Researcher: Which surface does this nanobody cover on its target, a DUF7878 domain-containing protein from Actinomycetes?

The target sequence is: MRIDYHGINAADLRGSTIADYLVNIEADFELSDEAGVIYSEFAFPIAELARELARWIAQGEDVATDFSFSSLSFPEPGSVTITRSGSGWTAGSMFADDRTPAPVPWAVLARGIEGFVEDVRKDVAALGIDPSFIGATRD

The starting nanobody is: QVQLVESGGGLVQPRGSLRLSCAASGFTIKGFAMSWYRQAPGKEREMVSTISAINGRTNYSDSVKGRFTISRDNAKNTVYLHMNSLKPEDTAVYYCNAIGRKDLPWGQGTQVTVSS

In silico complex, binder last:
Amino acid sequence: MRIDYHGINAADLRGSTIADYLVNIEADFELSDEAGVIYSEFAFPIAELARELARWIAQGEDVATDFSFSSLSFPEPGSVTITRSGSGWTAGSMFADDRTPAPVPWAVLARGIEGFVEDVRKDVAALGIDPSFIGATRD
Amino acid sequence: QVQLVESGGGLVQPRGSLRLSCAASGFTIKGFAMSWYRQAPGKEREMVSTISAINGRTNYSDSVKGRFTISRDNAKNTVYLHMNSLKPEDTAVYYCNAIGRKDLPWGQGTQVTVSS
Repeated sequence: MRIDYHGINAADLRGSTIADYLVNIEADFELSDEAGVIYSEFAFPIAELARELARWIAQGEDVATDFSFSSLSFPEPGSVTITRSGSGWTAGSMFADDRTPAPVPWAVLARGIEGFVEDVRKDVAALGIDPSFIGATRD
Repeated sequence: QVQLVESGGGLVQPRGSLRLSCAASGFTIKGFAMSWYRQAPGKEREMVSTISAINGRTNYSDSVKGRFTISRDNAKNTVYLHMNSLKPEDTAVYYCNAIGRKDLPWGQGTQVTVSS
């Protein structure tokens, strides 16, 4: 599972609350597996996704329940989903039904999420915003 | 084979209207944000409009705001561009694209010509 984004910006940001950051730090977004792109979006709340994924992966495999992204920016949850599937985990979207993504081990999933969260934290900092609201996935 | 096929262009008088269509085959547009681009002769391809995969949220370039409307019909696997109040500056070949689908070649496009 890979998350790619580009054009991260805070062009509509007017305040400095955590809610302002979650809503107004946006990017074009792609969710992919080994077979290609599963789901894409523009002006996606990329910092909010990073924050929620960091919180989710920190629970650990034994404790984690299925992930369904619940966003302040969308009325419907599930733009990004991660579901236990046998001995692995399937990343997908409830808004995409083109194909069934292949499951991956937790270790592969966690590495992808950790990399994504680190990238978003760095890019948020480059925008002049303290990235601490996202949280770290590990030390 | 995956592809996007644009249609609905033509010759139109100023202040006229057209509806462009973008039909997808080989994949389902439902999970993808979709865009219209245009390219006038001798110019770079530029974004015109984008529509969200999820909630019908849209974005428009400043040059077309208030005149063009993007829509999608996931059941027909098709995206539309409704163009109103057309101007000679809108003359271009129009293309659609699925954001993030780098495996999709650009189609032939559909020519829109607004007479001066």

Modeller: It lies along the target's strand from V37 to E41 and over nearby loops carrying F42, F74, F95 and D98. The binder's CDR1 forms backbone hydrogen bonds with the target's S40, while CDR2 gathers around E41 and the aromatic rings. Numbering runs sequentially along each chain, without an antibody scheme. All structures and binding effects here are predicted from computed interfaces, not measured.

Researcher: In CDR2, A53 rests against the target's Y39, and its backbone hydrogen-bonds to E41. After A53N, how well does the mutant bind?

Modeller: Probably far less well. No reliable pose emerges, so there are no new contacts to explain why. Asparagine may be hard to accommodate beside that ring and backbone bond. The starting sequence remains the working design.

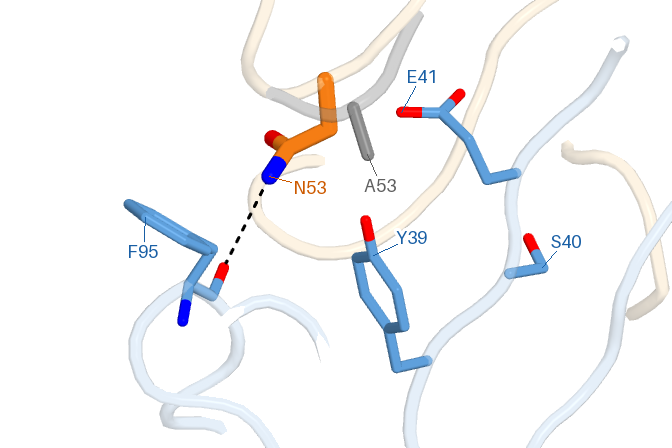
A53N near the target's Y39, E41 and F95, with the old side chain gray, the new one orange and target residues blue. Dashes in these pictures mark polar contacts in a single prediction; the text goes by what most predictions agree on, which may be fewer bonds.

Researcher: Take F27I/F32R/A53L. In CDR1, F27 grazes the target's D98 and F32 covers V37 and I38, while A53 sits on Y39. Is binding more or less avid?

Modeller: Less avid, by prediction, so the changes are dropped. L53 keeps the alanine's contacts and adds the target's F95, but R32 loses I38 and I27 has no lasting partner. A charge on a hydrophobic patch could be costly, though the three effects cannot be separated.

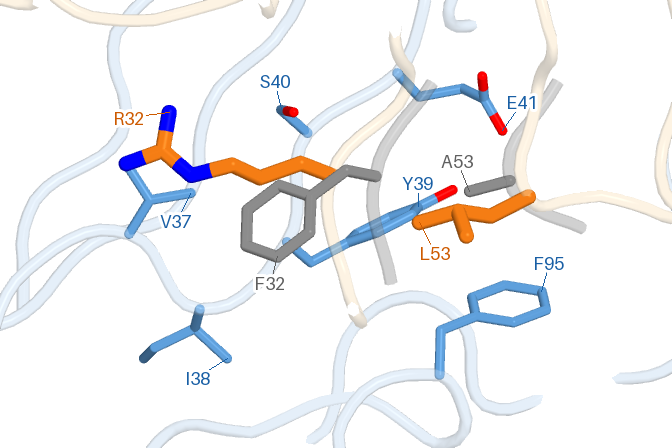
A53L and F32R with the target's V37, I38, Y39 and F95.

Researcher: G31 in CDR1 makes backbone hydrogen bonds with the target's S40 and F95. Which way does affinity move with G31A?

Modeller: Upward, in the model. A31 keeps the S40 bond and trades the other for packing against F95 and A96. The methyl probably fills a small space while making the loop less flexible. G31A enters the working design.

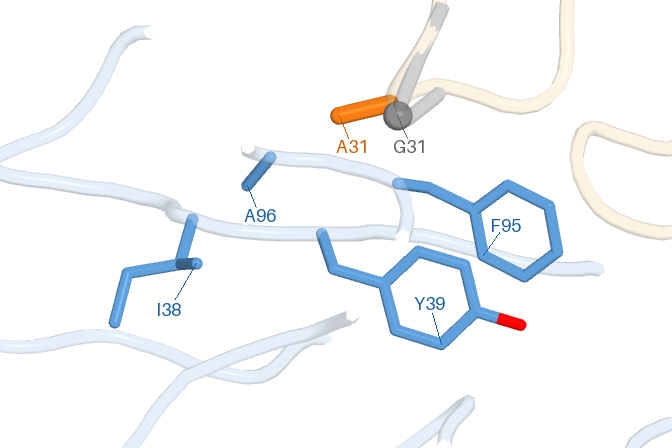
G31A beside the target's I38, Y39, F95 and A96.

Researcher: I99 in CDR3 leans on the target's S40 and bonds to it through the backbone. What would you expect I99V to do to binding strength?

Modeller: Probably nothing. Valine keeps the same contacts, suggesting that isoleucine's extra carbon contributes little here. I99 stays.

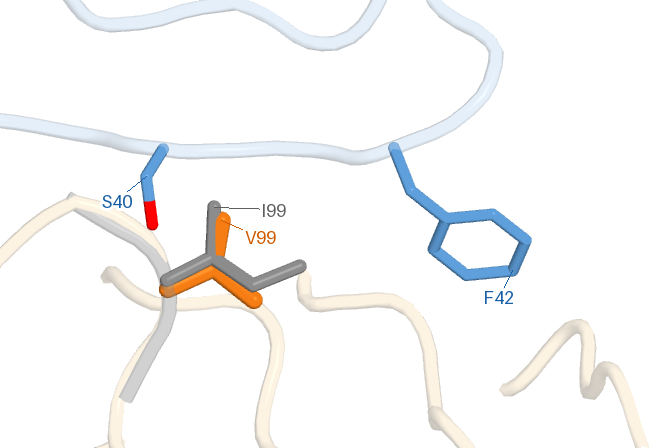
I99V next to the target's S40 and F42.

Researcher: R57 in CDR2 hydrogen-bonds to the target's backbone at F42 and A43. How well does the R57T mutant bind?

Modeller: Probably less well than the working design. T57 only brushes F42, and the hydrogen bonds disappear. Arginine's long side chain can deliver donors to backbone carbonyls that threonine is presumably too short to reach. R57 is retained.

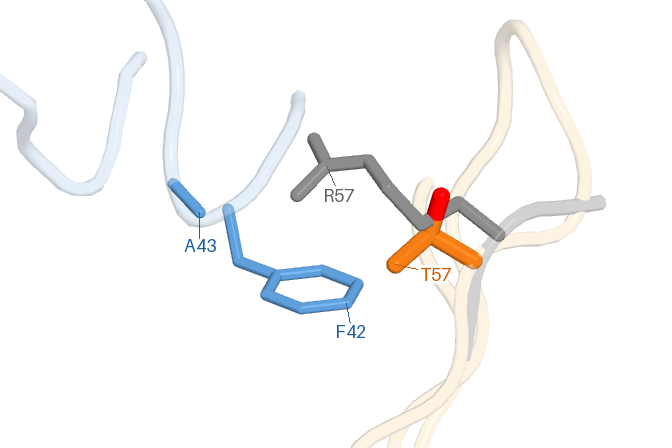
R57T with the target's F42 and A43.

Researcher: A53E replaces the alanine that touches the target's Y39 and bonds to E41. More avid or less?

Modeller: About equally avid, as computed. E53 lies against the target's F95 instead, and the binder's N55 picks up P75, while I54 loses Y39 and its bond to E41. Gains and losses may cancel. Since glutamate is tolerated, bulk or polarity alone cannot explain the asparagine result. The working design keeps A53.

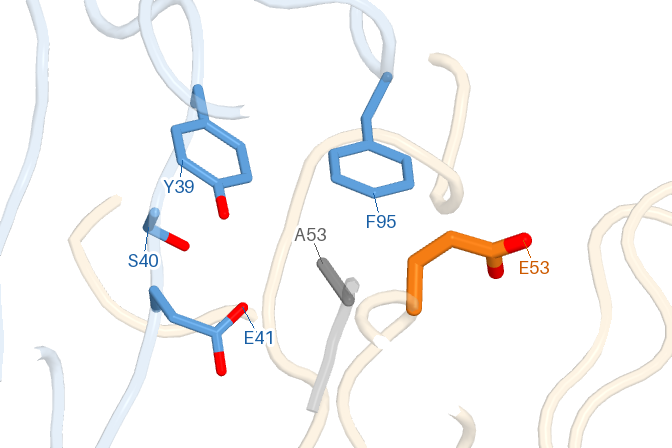
A53E among the target's Y39, E41 and F95.

Researcher: Consider F32L/S52E. F32 covers the target's V37 and I38, and S52 in CDR2 hydrogen-bonds to E41. Where does affinity go?

Modeller: The predicted affinity goes down, and neither change is kept. L32 shifts to the target's Y39, while E52 puts a negative charge beside E41. Repulsion in place of a hydrogen bond is a plausible cause, but leaving the hydrophobic patch could matter too.

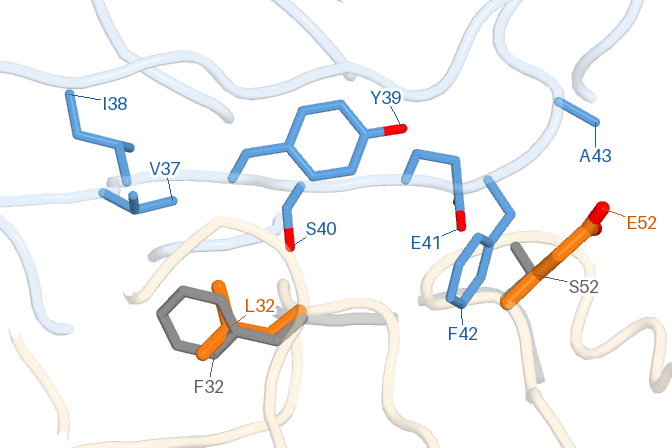
F32L and S52E along the target's V37 to A43.

Researcher: What should T28V/I51A/K102T do? T28 in CDR1 hydrogen-bonds to the target's D98, I51 in CDR2 skims F42, and K102 in CDR3 has no regular partner.

Modeller: Probably strengthen binding, and all three join the working design. V28 gives up the hydrogen bond, A51 still skims F42, and T102 makes no stable contact, so these contacts don't explain the gain. CDR2 does settle differently: A53 and I54 leave the target's Y39 and meet F95 and P75, respectively, and S52 touches F42. That may help, but no single change can take the credit.

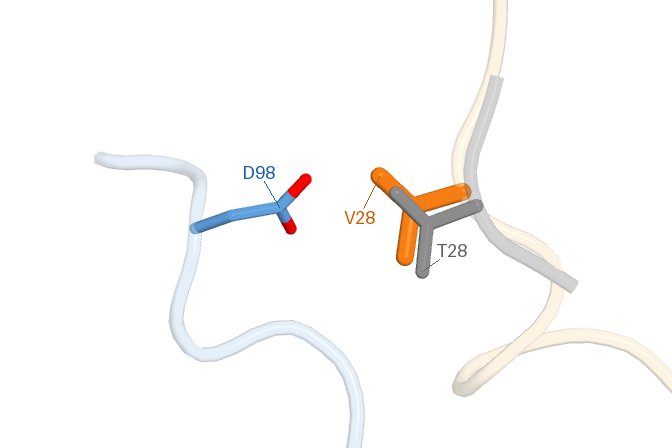
T28V beside the target's D98.

Researcher: S52 now touches the target's F42 as well as bonding to E41. How well does S52K bind?

Modeller: Probably much less well. K52 lies across E41 and F42 and bonds to the backbone of A43, but the serine's bond is gone. So is a salt bridge that the binder's R57 makes with E41 in the working design. Although lysine complements glutamate in charge, it seems to crowd a site that arginine already serves. S52 stays.

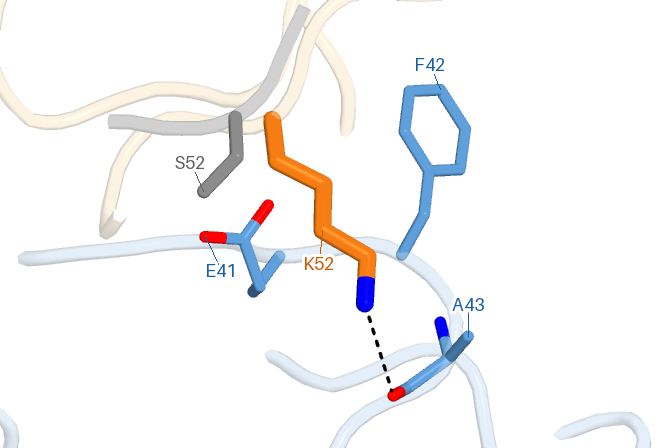
S52K with the target's E41, F42 and A43.

Researcher: R101 in CDR3 has no consistent contact with the target. Does R101L bind more or less avidly?

Modeller: It is predicted to bind about as avidly. Leucine finds no partner either, so in this loop arrangement the side chain seems to matter little. The working design is unchanged.

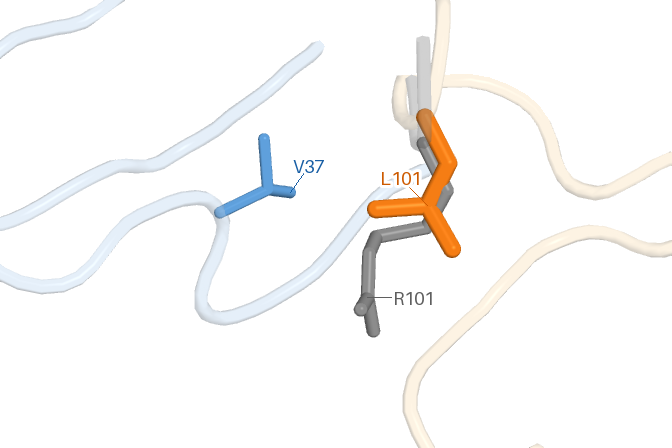
R101L shown with the target's V37.

Researcher: Now A51I/S52K/R101L. A51 lightly touches the target's F42, S52 meets E41 and F42, and R101 is free. Which direction does affinity take?

Modeller: Sharply downward, the model says, so nothing carries forward. I51 hardly engages F42, L101 remains free, and K52 presses against E41 without a hydrogen bond. The R57 salt bridge is lost again. Lysine is the likely cause, since it gives a similar drop alone.

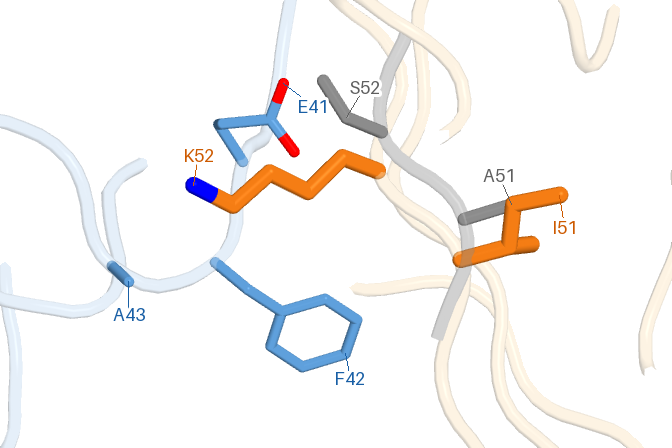
S52K and A51I near the target's E41, F42 and A43.

Researcher: And S52K/R101L, replacing the serine bonded to the target's E41 and the unengaged arginine, but leaving A51?

Modeller: I would expect it to weaken binding greatly. K52 again lies against E41, while the binder's A53 loses F95 and I54 loses P75. L101 contacts nothing that might compensate, and the working design stands.

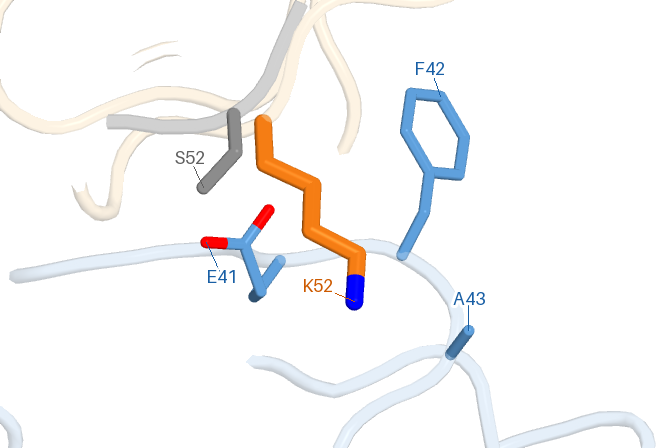
S52K against the target's E41, F42 and A43.

Researcher: A51I/S52K changes the alanine at the edge of the target's F42 and the serine on E41 and F42. How well does that bind?

Modeller: Probably far less well, and it is set aside. I51 remains peripheral, and K52 bonds to the backbone of F42 and A43. Yet the R57 salt bridge vanishes, as in every mutant carrying this lysine. Extra hydrogen bonds apparently don't repay disturbing the arrangement around E41.

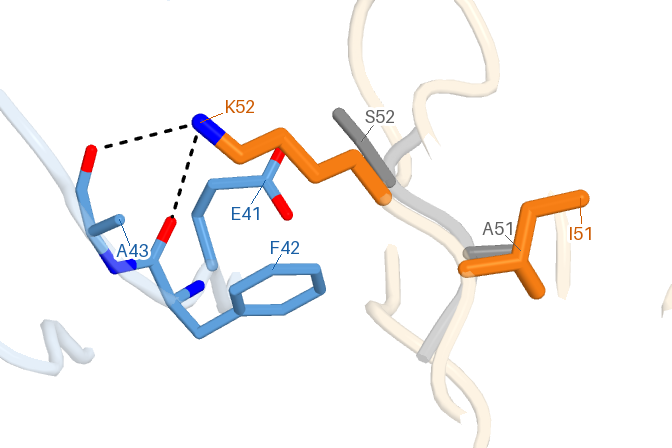
S52K and A51I beside the target's E41, F42 and A43.

Researcher: In CDR3, G100 grazes the target's E30 and V37, and R101 has no fixed partner. Is G100P/R101L more or less avid?

Modeller: More avid, according to the prediction, and both changes enter the working design. P100 only brushes the target's D28, but L101 now nestles against D4, Y5, D28, F29 and E30 on the strands. The binder's I99 moves from S40 to D28 and E41. As R101L alone made no difference, proline probably shapes the loop so that leucine can reach this surface. Proline's effect on its own is unknown.

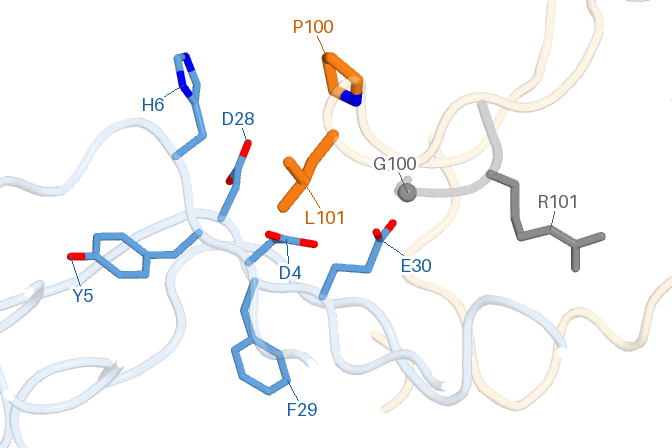
G100P and R101L, with the old binder laid onto the new pose, by the target's D4 to H6 and D28 to E30.

Researcher: I54 in CDR2 sits among the target's F74, P75 and F95. Which way does I54V move affinity?

Modeller: Steeply downward in the model, so I54 stays. V54 keeps both phenylalanines but exchanges P75 for Y39 and a backbone bond to E41. Meanwhile the binder's S52 loses its hydrogen bond to E41, and R57 moves its salt bridge to the target's E26. The extra carbon of isoleucine may seat the whole loop, unlike at position 99, where the same shortening seemed harmless.

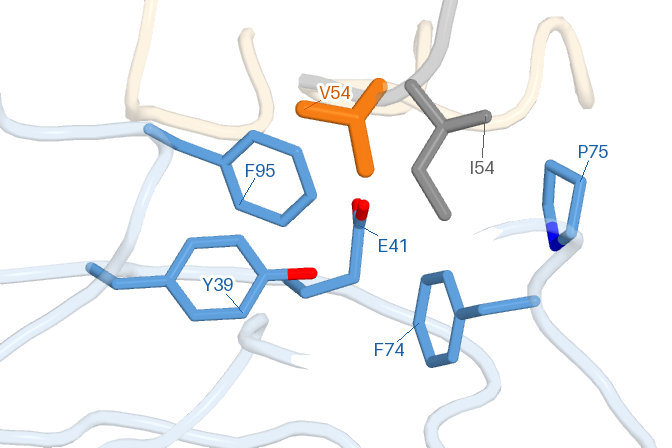
I54V with the target's Y39, E41, F74, P75 and F95.

Researcher: What do you expect from F32S/R57V/T58I? F32 rests on the target's V37, R57 holds E41, F42 and A43, and T58 in CDR2 just reaches F42.

Modeller: Probably much weaker binding, and the changes are discarded. The model finds no dependable placement for this mutant. Valine cannot supply arginine's salt bridge or side-chain hydrogen bonds, and serine offers little hydrophobic cover, but each change's share is unknown.

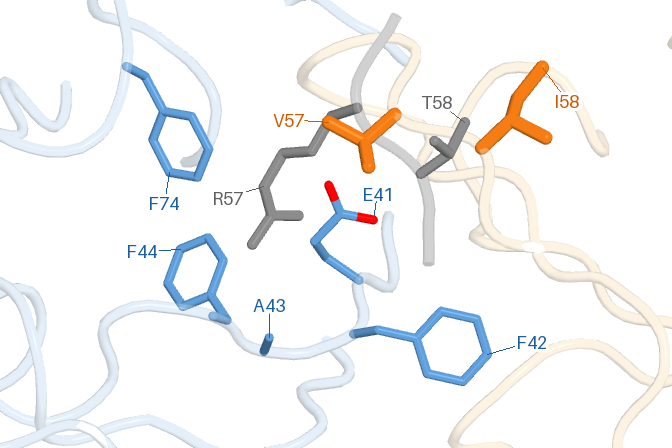
R57V and T58I near the target's E41 to F44 and F74.

Researcher: In S52A/L101H, the serine being replaced bonds to the target's E41 and touches F42, and the leucine spans D4, Y5 and D28 to E30. How well does the mutant bind?

Modeller: Probably less well, so neither change is adopted. A52 still touches F42 but has no hydroxyl for E41, and the R57 salt bridge goes too. H101 leaves the leucine's patch for the target's H6. Either loss could account for the decline.

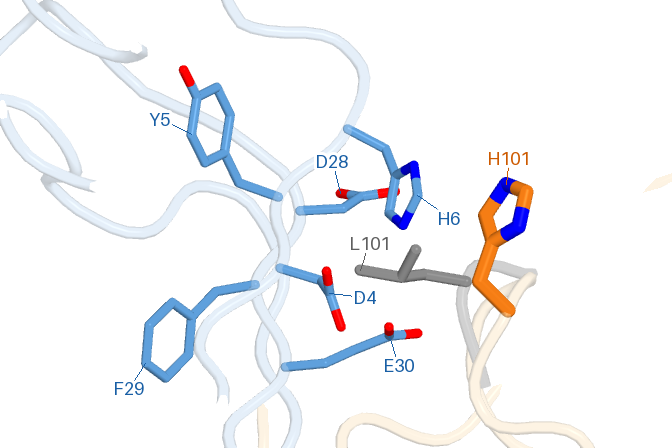
L101H with the target's D4 to H6 and D28 to E30.

Researcher: Which design is best overall?

Modeller: The one carrying T28V/G31A/I51A/G100P/R101L/K102T. It is predicted to bind far better than the start, with a confidently modelled interface in which T102 also hydrogen-bonds to the target's E30.

Its sequence is: QVQLVESGGGLVQPRGSLRLSCAASGFVIKAFAMSWYRQAPGKEREMVSTASAINGRTNYSDSVKGRFTISRDNAKNTVYLHMNSLKPEDTAVYYCNAIPLTDLPWGQGTQVTVSS

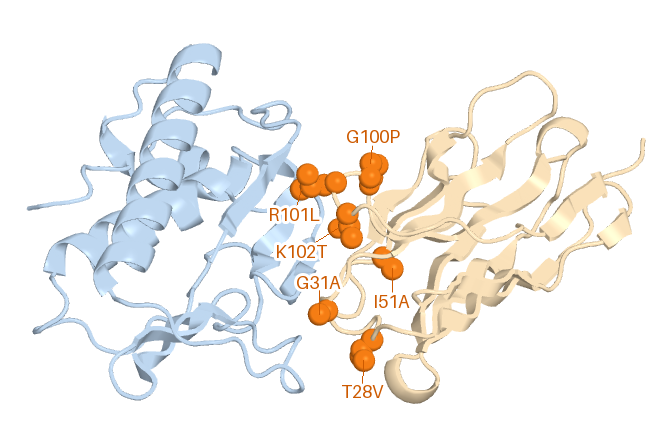
The whole final complex, with the target pale blue, the binder pale orange and side chains that differ from the start as orange spheres.

Researcher: What does this target want from a binder?

Modeller: In CDR1, the predictions favor backbone bonds from positions 31 and 33 to the target's S40, with alanine at 31 against F95 and A96. The best design also keeps F32 on V37 and K30 paired with D97, although neither was changed alone.

In CDR2, they favor a small hydrogen-bonding serine at 52 and a long, positive arginine at 57, sharing the target's E41 and F42. Isoleucine at 54 suits the hydrophobic cluster of F74, P75 and F95. In CDR3, they favor proline at 100 together with leucine at 101, extending the interface onto the strands around Y5 and F29.

They argue against lysine at 52, asparagine at 53, and shortening residue 54 or 57. Glutamate at 52 is also suspect, though it appears only in combination. Above all, avoid adding a contact at the expense of the network around the target's E41.